# A Minibinder for 18S rRNA (guanine-N(7))-methyltransferase

Target, 18S rRNA (guanine-N(7))-methyltransferase: MPVYILSLPYPTQAALQTSKRSWGLFTACFGAFPFSSSRMIEIQSQMSERAVELLGLPEDRTCFLLDVGCGSGLSGDYISEEGHCWVGMDISSAMLDVAAEREVEGDLMLADMGQGIPFRPGTFDGCISISAVQWLCNADKKTHSPPKRLYRFFSTLYTALARGARAVLQLYPENSQQLELITSQAMKAGFTGGMVVDYPNSAKAKKFFLCLFVGAADALPKGLGTECSDQETARAKFTNERTRFKNIKGKSAKKSRDWVFEKKERRRRQGRDVRADTKYTGRKRRPHF

Starting binder, a minibinder of 86 residues: MDRLMFVVMGLGSFMSQVENGSFDSLELFNSRADLLIEQSEEGLDILEDPDFDEYGYSEEMKQKFEELFNAFIIAAEDLKEILANQ

In silico complex, binder last:
């Protein structure tokens, strides 16, 4: 008979009590962090705007979107600003409390994406995820298998998306193995698609978007800041050698100007206004219960 | 979301996991804590880069990042040490 060693949960309550001063200072700093300042929102919304653009949504109707790893709801603010409805999922009650205090318009769900997307087939017209799917590449429990959790995420997402819908996952690849793991499980689940790389010649401005299609794939959009070079086919480029991720050190800001300029041109053409209210609380909130 | 906020989001998720006691082993807890310590140290390096002002953050926001990353590193190392001695 195999012996099941029931592991005690970590950290123990005793360890938390012993570390209460230093842990308490950290949680206080987190609670006082300016998630909701208008400047923070302005800086962080650019990536959400690009992800929604890559979804290729029809311009003349309201869509229903899933935001996986929604955090404080910044991506959701942009989705609402564009006139769409959304559901946000996040595993962090601390982040969802921030979103609730910000009175975001979407529905919020505390959930582990590695357990799957618990929605009926065809529910969503699209899905975005900003910097969140990489969490599944780590095992936090002995029963966690990153390939199995990624597959469960992608297979249930595939089902929950309407035919012809897209999922756009913004990634910060730590290494090529992480990227290969994510892309291989998405393809195994039935997605087609590829990688769109904005500003590929700038380590500072470079952004990776995994664009996934349910059904027949459209041509991948061209990345922002690409020159006249021939574009690599998206599917063939997922698993090539890791492109080194670089900090902003020593990189020119001039390439990121194209991103800002492109954003302003899109807004002007669309004639849309931003949200009217970005009111924030100035106090830390703790998870209830 | 830039690299700094990516780290902050990871700290939020870890905070929830720690307070719920969500790790099955000391090895898994230490592995995740070490990753986030490394990411927080990278965040501190970004804050001191001569080109940091290209991120667009105010000096006040820079201080909030710095305080947060330093507080996390201290708290995570403290927890690791306490757990190693139990």
């Amino acid at each position: 008979m195999p012996v099941y060693i029931l592991s005690l949960p970590y950290p123990t309550q005793a360890a938390l009590q012993t570390s209460k001063r230093s842990w308490g200072l950290f949680t206080a700093c987190f609670g006082a962090f300016p998630f909701s300042s208008s400047r923070m929102i302005e800086i962080q919304s650019q990536m959400s705007e690009r992800a929604v653009e890559l979804l290729g949504l029809p311009e003349d109707r309201t869509c229903f979107l899933l935001d996986v790893g929604c955090g404080s709801g910044l991506s959701g603010d942009y989705i609402s600003e564009e006139g769409h409805c959304w559901v946000g999922m996040d595993i962090s009650s601390a982040m969802l409390d921030v979103a609730a205090e910000r009175e975001v318009e979407g529905d919020l769900m505390l959930a582990d994406m590695g357990q799957g997307i618990p929605f009926r087939p065809g529910t969503f017209d699209g899905c975005i995820s900003i910097s969140a799917v990489q969490w599944l590449c780590n095992a936090d429990k002995k029963t966690h298998s990153p390939p199995k959790r990624l597959y469960r995420f992608f297979s249930t997402l595939y089902t929950a998306l309407a035919r012809g819908a897209r999922a756009v996952l913004q990634l910060y690849p730590e290494n090529s193995q992480q990227l290969e793991l994510i892309t291989s499980q998405a393809m195994k689940a039935g997605f087609t698609g590829g990688m769109v790389v904005d500003y590929p010649n700038s380590a500072k401005a470079k952004k990776f978007f995994l664009c996934l299609f349910v059904g027949a794939a459209d041509a991948l959009p061209k990345g922002l800041g690409t020159e006249c070079s021939d574009q690599e086919t998206a599917r063939a480029k997922f698993t090539n050698e890791r492109t080194r991720f670089k900090n902003i050190k020593g990189k020119s800001a001039k390439k990121s100007r194209d991103w800002v300029f492109e954003k302003k041109e899109r807004r002007r053409r669309q004639g849309r206004d931003v949200r009217a209210d970005t009111k924030y609380t100035g106090r830390k909130r703790r998870p209830h219960f | 979301m830039d690299r700094l906020m990516f780290v902050v989001m990871g700290l939020g998720s870890f905070m929830s996991q720690v307070e719920n006691g969500s790790f099955d082993s000391l090895e898994l807890f230490n592995s995740r804590a070490d990753l986030l310590i490394e990411q927080s140290e990278e965040g501190l390096d970004i804050l001191e880069d001569p080109d940091f002002d290209e991120y667009g953050y105010s000096e006040e926001m820079k201080q909030k990042f710095e305080e947060l990353f330093n507080a996390f590193i201290i708290a995570a190392e403290d927890l690791k040490e306490i757990l190693a001695n139990q």

## The site

The target is an enzyme that methylates a guanine in 18S ribosomal RNA. The poses and the binding effects below are all computed, not measured, and any of them may be mistaken.

The starting binder has four helices. Helices 1 and 4 lie against a greasy stretch of the target that includes Trp23, Phe26, Phe30, Phe33 and Met40. Helix 1 also reaches Trp135 and Tyr172. Helix 2 and the loop before it sit near the target's Tyr10, Asp140, Lys141 and Lys142, and helix 3 approaches the target's Lys204.

Each step substitutes residues in the best design so far. When substitutions arrive together, their effects cannot be separated with certainty.

## Helix 1 beside Trp135 and Tyr172

Step 1 is F6H/D45V/F65S. Given F6H/D45V/F65S, the model would expect binding that is diminished. In helix 1, Phe6 packs against the target's Gln134 and Tyr172; His6 keeps both neighbors and adds Trp135, with hydrogen bonds to Ser131 and Gln134. In helix 4, Phe65 covers the target's Phe33 and Met40, while Ser65 only grazes Phe33. Residue 45 has no steady contact either way. The likeliest cost is the lost nonpolar bulk at 65, since the contacts at 6 increase. The starting design stays the best so far.

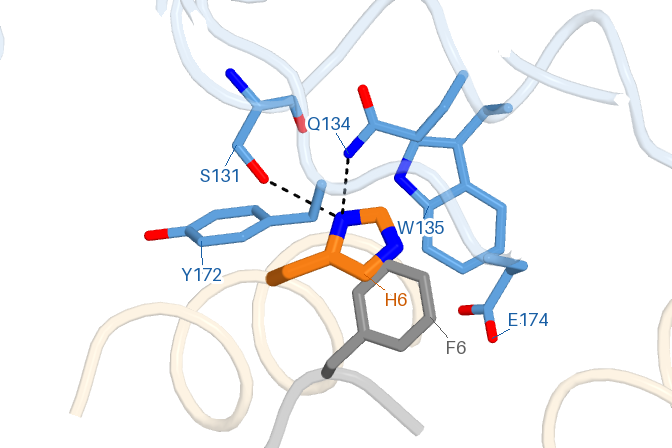
Close-up of F6H, with the old side chain in gray, the new one in orange and the target's residues, including Gln134, Trp135 and Tyr172, in blue. Dashes in these pictures mark polar contacts in a single prediction; a bond that most other predictions lack is treated as absent in the text.

Step 2 is S13L/R32L. The S13L/R32L variant, modelled in complex with the target, is seemingly a weaker binder. Ser13, in helix 1, packs on the target's Trp135, and Leu13 adds Ile91. Arg32, in helix 2, packs on Trp135 and forms a salt bridge with the target's Asp140; Leu32 touches only Asn138. The probable reason is that leucine has no charge to offer Asp140. The substitutions are not carried forward.

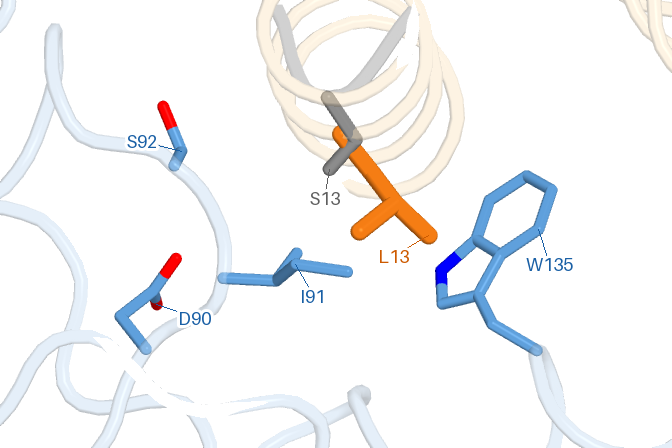
Close-up of S13L, with the target's Asp90, Ile91, Ser92 and Trp135.

## Helix 4 along the target's first helix

Step 3 is I74F/I82K. What I74F/I82K produces, where the target is concerned, is a prediction of tighter binding. Both positions are in helix 4. Ile74 only grazes the target's Ser22, whereas Phe74 packs against it. Lys82 keeps Ile82's contacts with the target's Ala15 and Thr18 but gives up Ser19. Nearby, the binder's Asp78 gains a hydrogen bond to Ser19. The larger side chain at 74 may account for part of the gain, though the pair is not separated. Both substitutions are carried forward, and every later step starts with Phe74 and Lys82 unless it changes them.

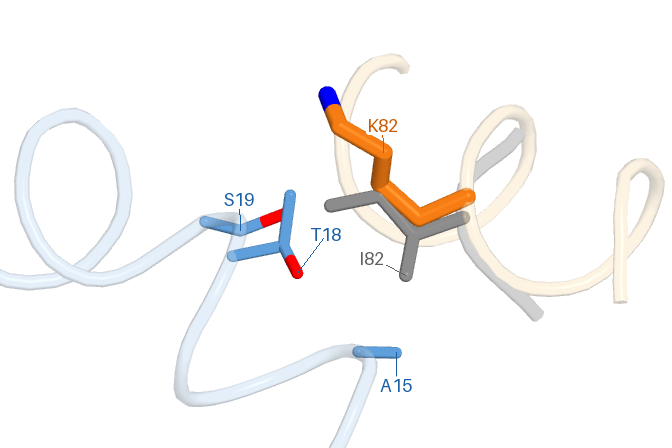
Close-up of I82K, with the target's Ala15, Thr18 and Ser19.

Step 4 is G12T/A71Y/F72L. It is G12T/A71Y/F72L that is being evaluated, and the resulting binder is predicted to be a far looser binder of the target than the running best. Before the change, the backbone of Gly12 hydrogen-bonds to the target's Ser92, Ala71 packs on Phe26 and Cys29, and Phe72 packs on Phe26. Afterward the model finds no placement it can trust, so the new contacts are unknown. Tyrosine is much larger than alanine, and crowding at 71 is a plausible cause. The best design so far is unchanged.

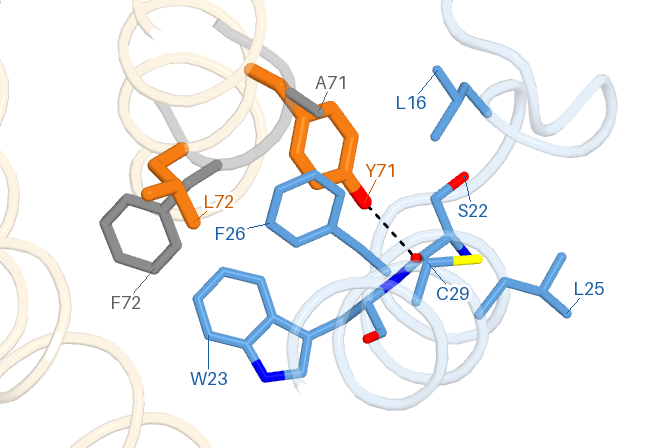
Close-up of A71Y and F72L, with the target's Trp23, Leu25, Phe26 and Cys29 among the residues drawn.

Step 5 is E60I/L68A. Given E60I/L68A, the model would expect binding that is greatly diminished. Leu68, in helix 4, fills a space among the target's Phe26, Cys29, Phe30 and Phe33. Ala68 keeps only faint contact with Phe26 and Cys29, and the whole pose shifts. Residue 60 has no steady contact before or after. The lost bulk at 68 is therefore the likelier cause, although E60I is not tested alone. Neither substitution is kept.

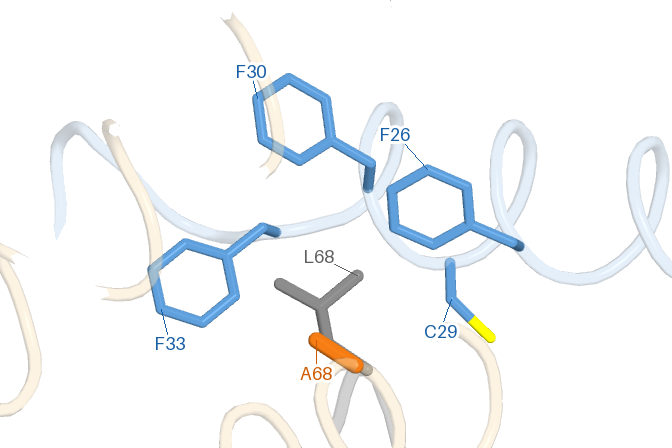
Close-up of L68A, with the target's Phe26, Cys29, Phe30 and Phe33.

## The chain start and the flanks of helix 4

Step 6 is M1F/F6Y. The M1F/F6Y variant, modelled in complex with the target, is seemingly a weaker binder. Met1 packs on the target's Ile130, and its backbone hydrogen-bonds to Tyr172; Phe1 has only faint contact with Ile43 and Lys207. Tyr6 keeps the target neighbors of Phe6, adds Trp135 and gains a hydrogen bond to Gln134. The contacts lost at residue 1 may outweigh those gained at residue 6. The best design so far still has Met1 and Phe6.

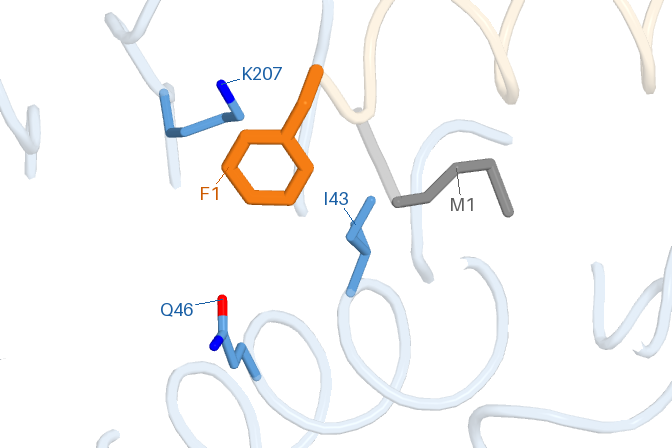
Close-up of M1F, the old binder laid onto the new pose, with the target's Ile43, Gln46 and Lys207.

Step 7 is K64W/A75N. What K64W/A75N produces, where the target is concerned, is a prediction of much weaker binding. Lys64 packs on the target's Phe33 and Pro34, and Ala75, further along helix 4, packs on Ser22 and Trp23. With the substitutions in place, no reliable pose emerges. Both new side chains are larger than the ones they replace, so crowding is a reasonable suspicion. Lys64 and Ala75 remain.

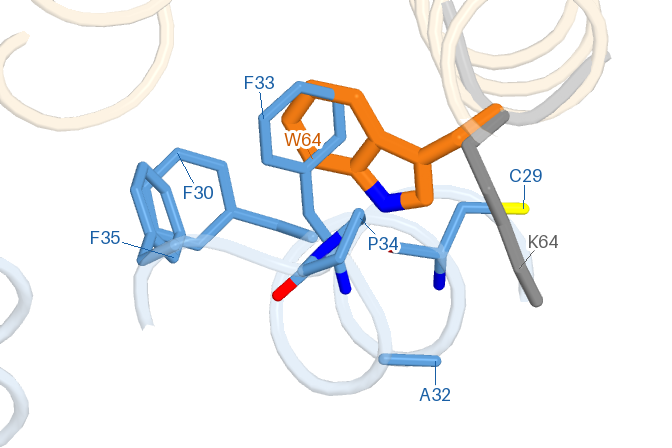
Close-up of K64W, the variant laid onto the earlier design's pose, with the target's Phe30, Phe33, Pro34 and Phe35 among the residues drawn.

Step 8 is D2S/R32L/A75F. It is D2S/R32L/A75F that is being evaluated, and the resulting binder is predicted to be a far looser binder of the target than the running best. Asp2 hydrogen-bonds to the target's Gln44 through both backbone and side chain. Arg32 pairs with Asp140 and packs on Trp135 and Asn138, and Ala75 again sits on Ser22 and Trp23. The new interface cannot be read, because the predicted placement is unreliable. Excess size at 75 could contribute, but nothing here isolates it. All three substitutions are dropped.

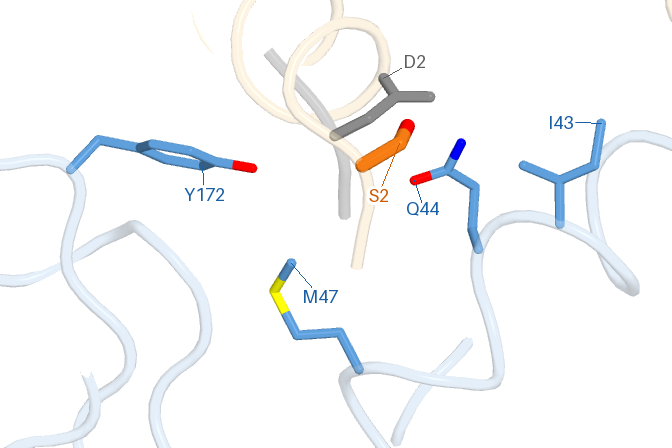
Close-up of D2S, the variant laid onto the earlier design's pose, with the target's Ile43, Gln44, Met47 and Tyr172.

## Helices 2 and 3 beside the target's lysines

Step 9 is L11P/L26E/E54S. Given L11P/L26E/E54S, the model would expect binding that is severely diminished. Leu11, in helix 1, packs on the target's Phe26; Leu26, in helix 2, packs on Tyr10; Glu54, in helix 3, forms a salt bridge with Lys204. None of the replacements can be followed, since the model gives no dependable pose. Proline tends to break helices, which makes L11P a natural suspect. The best design so far stands.

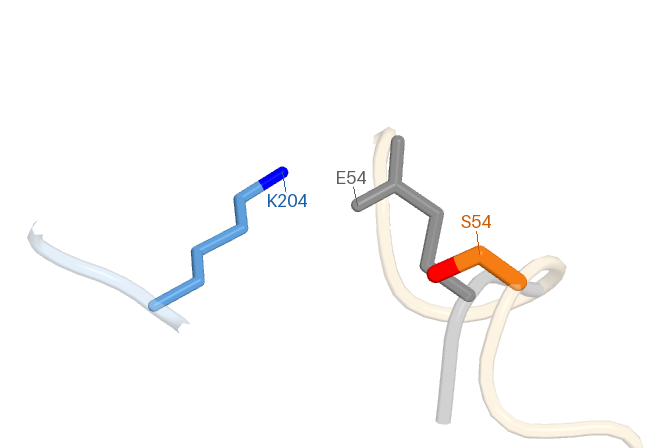
Close-up of E54S, the variant laid onto the earlier design's pose, with the target's Lys204.

Step 10 is R32K/P50D/Y55F. The R32K/P50D/Y55F variant, modelled in complex with the target, is seemingly no different as a binder. Lys32 keeps the salt bridge with the target's Asp140 and the packing on Trp135, losing only Asn138. Residue 50 touches nothing steadily in either form. Tyr55, in helix 3, grazes Ile43, while Phe55 packs on Lys204. The positive charge kept at 32 is a likely reason that little is lost. With no gain, these substitutions are not carried forward.

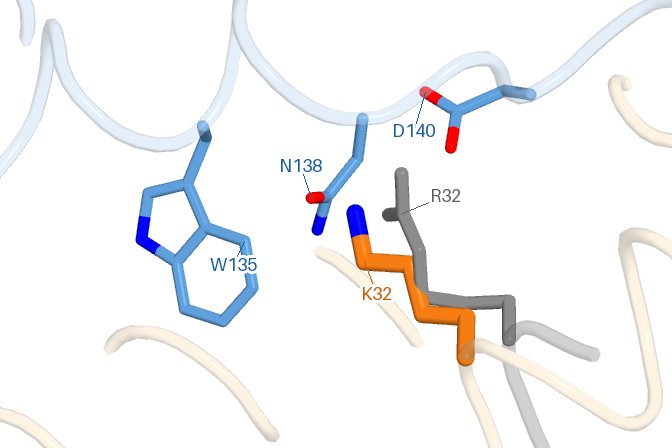
Close-up of R32K, with the target's Trp135, Asn138 and Asp140.

Step 11 is L28K/E67D/F74I. What L28K/E67D/F74I produces, where the target is concerned, is a prediction of weaker binding. Leu28, in helix 2, packs on the target's Ala139, Asp140 and Lys141. Lys28 stays close, adding Lys142 and a hydrogen bond to the backbone of Ala139. Residue 67 grazes Cys29 in both forms. Ile74 returns to a faint touch on Ser22 where Phe74 packs. The smaller side chain at 74 may explain some of the loss, but L28K is not ruled out. Phe74 stays.

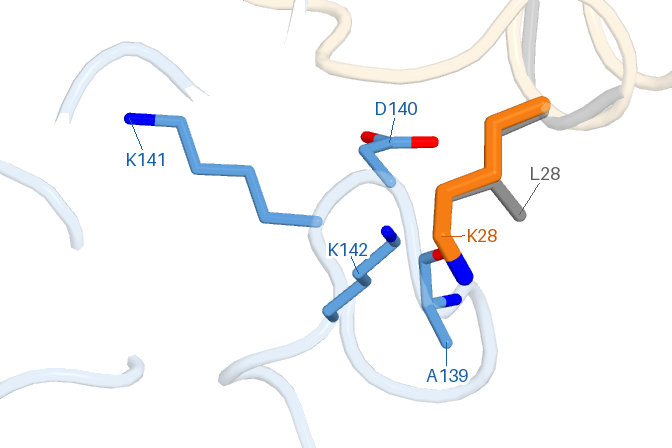
Close-up of L28K, the old binder laid onto the new pose, with the target's Ala139, Asp140, Lys141 and Lys142.

## Ion pairs and the Tyr10 loop

Step 12 is R3Q/M15K/D51T. It is R3Q/M15K/D51T that is being evaluated, and the resulting binder is predicted to be a looser binder of the target than the running best. Arg3 forms a salt bridge with the target's Glu174, and Gln3 makes no firm contact. Asp51 forms a salt bridge with Lys204, which Thr51 replaces with a hydrogen bond and packing. Lys15 keeps all of Met15's neighbors: Trp23, Phe26, Thr27 and Phe30. The probable cost is the loss of two ion pairs, as glutamine and threonine are uncharged. The best design so far is unchanged.

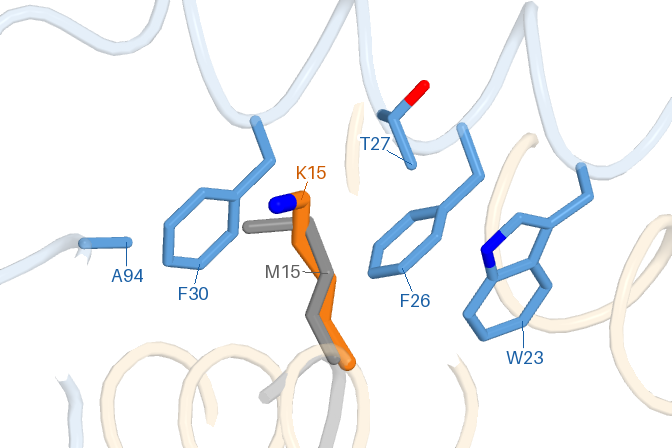
Close-up of M15K, with the target's Trp23, Phe26, Thr27, Phe30 and Ala94.

Step 13 is F23I/L83F. Given F23I/L83F, the model would expect binding that is diminished. Phe23, in the loop before helix 2, packs on the target's Tyr10 and Asp140 and shares a backbone-to-backbone hydrogen bond with Tyr10. Ile23 only brushes Pro11. Leu83, near the end of helix 4, packs on Pro11, Thr12 and Ala15, while Phe83 merely grazes Leu8. The pose shifts as well. The larger ring at 83 may fit poorly where leucine sits, though the two changes are not separated. Phe23 and Leu83 are retained.

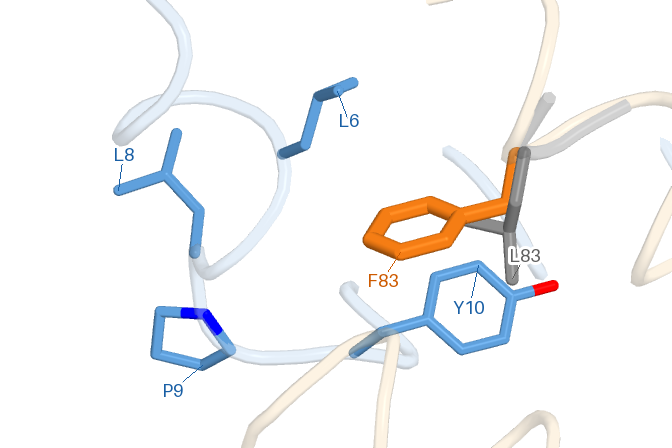
Close-up of L83F, the old binder laid onto the new pose, with the target's Leu6, Leu8, Pro9 and Tyr10.

## The far turns of helix 4

Step 14 is E60D/F74Y. The E60D/F74Y variant, modelled in complex with the target, is seemingly no different as a binder. Tyr74 packs on the target's Ser22 just as Phe74 does, and residue 60 again makes no steady contact. Both side chains at 74 are aromatic and similar in size, which fits the unchanged result. The best design so far keeps Glu60 and Phe74.

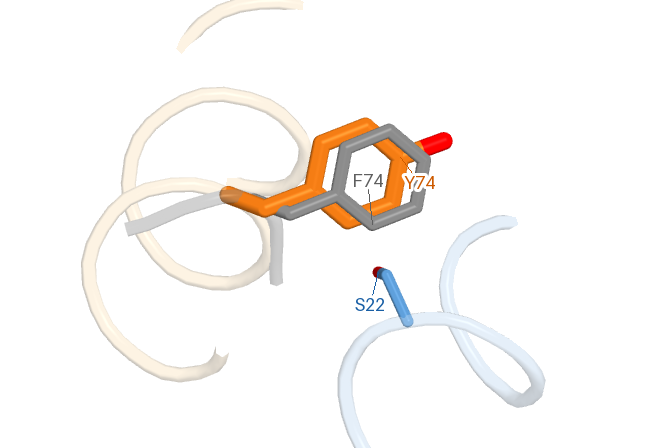
Close-up of F74Y, with the target's Ser22.

Step 15 is E59Q/D78W. What E59Q/D78W produces, where the target is concerned, is a prediction of weaker binding. Asp78 hydrogen-bonds to the target's Ser19 and Ser22. Trp78 packs on Thr18 and Ser19 but makes neither hydrogen bond. Residue 59 has no steady contact in either form. Losing a small, polar side chain beside two serines is the likely cost. Asp78 stays.

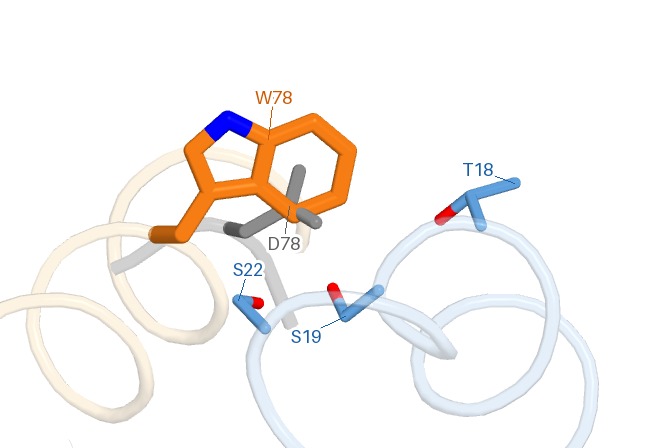
Close-up of D78W, with the target's Thr18, Ser19 and Ser22.

## The middle of helix 1

Step 16 is M5F/M9K/Q63E. It is M5F/M9K/Q63E that is being evaluated, and the resulting binder is predicted to be a far tighter binder of the target than the running best. Met5 packs on the target's Phe33, Phe35, Met40 and Gln44; Phe5 trades Phe33 for Leu74 and keeps the rest. Met9 packs on Gly71 and Met95, whereas Lys9 hydrogen-bonds to the backbone of Gly69 and Ile130. Residue 63 has no steady contact before or after. Lysine can form hydrogen bonds that methionine's side chain does not offer here, which may explain part of the gain. All three substitutions are carried forward, joining Phe74 and Lys82.

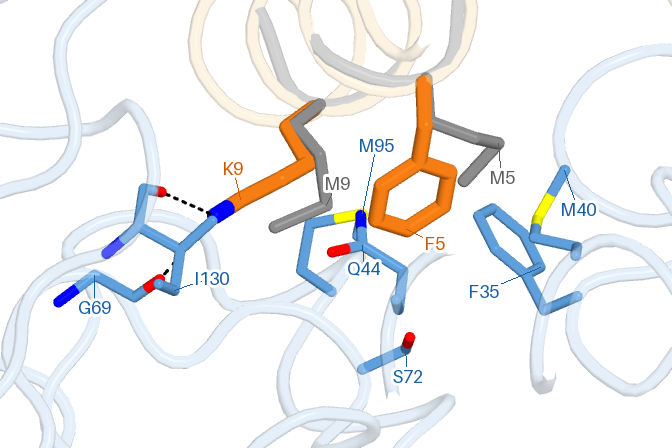
Close-up of M5F and M9K, the old binder laid onto the new pose, with the target's Phe35, Met40, Gln44, Gly69 and Ile130 among the residues drawn.

Step 17 is L11R/L35T/A71E. Given L11R/L35T/A71E, the model would expect binding that is drastically diminished. Leu11 packs on the target's Phe26, and Ala71 on Leu25, Phe26 and Cys29. Leu35 only grazes Asn138. No trustworthy pose is predicted for the variant. Placing charged side chains in this largely nonpolar pocket is a plausible cause. The substitutions are rejected.

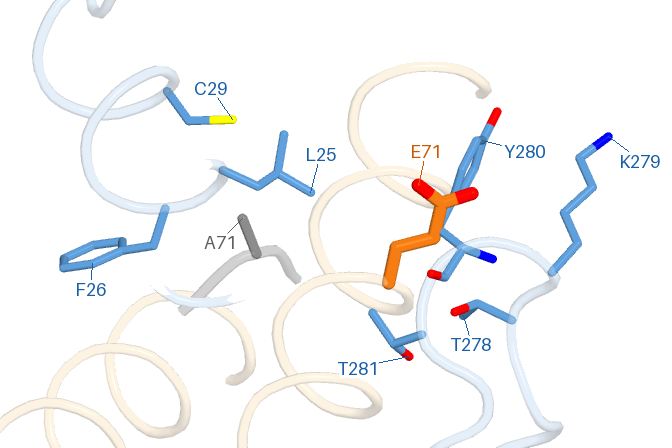
Close-up of A71E, the variant laid onto the earlier design's pose, with the target's Leu25, Phe26 and Cys29 among the residues drawn.

## The final design

The overall best is the design from step 16, which carries M5F, M9K, Q63E, I74F and I82K. It is predicted to bind far more tightly than the starting binder.

Final binder: MDRLFFVVKGLGSFMSQVENGSFDSLELFNSRADLLIEQSEEGLDILEDPDFDEYGYSEEMKEKFEELFNAFIFAAEDLKEKLANQ

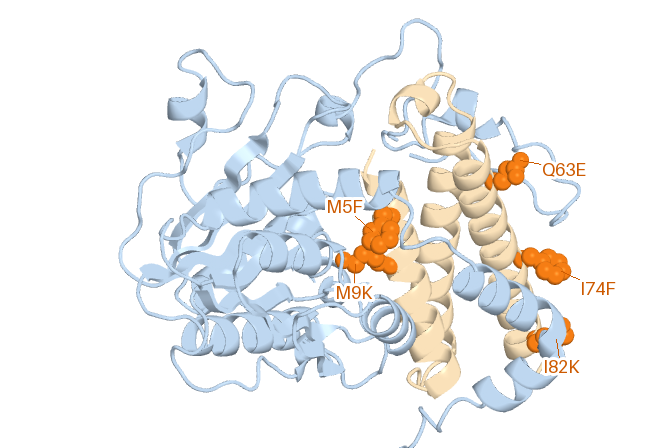
The whole final complex, with the target in pale blue, the binder in pale orange and the side chains that differ from the start as orange spheres.

## What this target wants from a binder

The predictions favor a nonpolar seam facing the target's Phe26, Phe30 and Phe33. Leucine suits binder positions 11 and 68, and phenylalanine suits 65. Position 71 appears to want a small, nonpolar residue, as both tyrosine and glutamate there accompany large predicted losses. Position 75 likewise favors alanine over asparagine or phenylalanine. Every one of these losses comes from a combined step, so the assignments remain provisional.

Around that seam, charge and polarity matter. A positive residue at 32 suits the target's Asp140: lysine is tolerated, while leucine appears in two losing combinations. Arg3 and Asp51 are worth keeping opposite Glu174 and Lys204, and Asp78 beside Ser19 and Ser22. An aromatic residue at 74 is favored over isoleucine, with phenylalanine and tyrosine about equal. Phe5 and Lys9 belong to the largest predicted gain, but their shares are unknown.

The predictions advise against proline or charge at 11, bulk or charge at 71, and larger side chains at 75. Position 6 teaches caution: histidine and tyrosine both add contacts there, yet both arrive in weaker variants. More contacts do not guarantee a better predicted binder.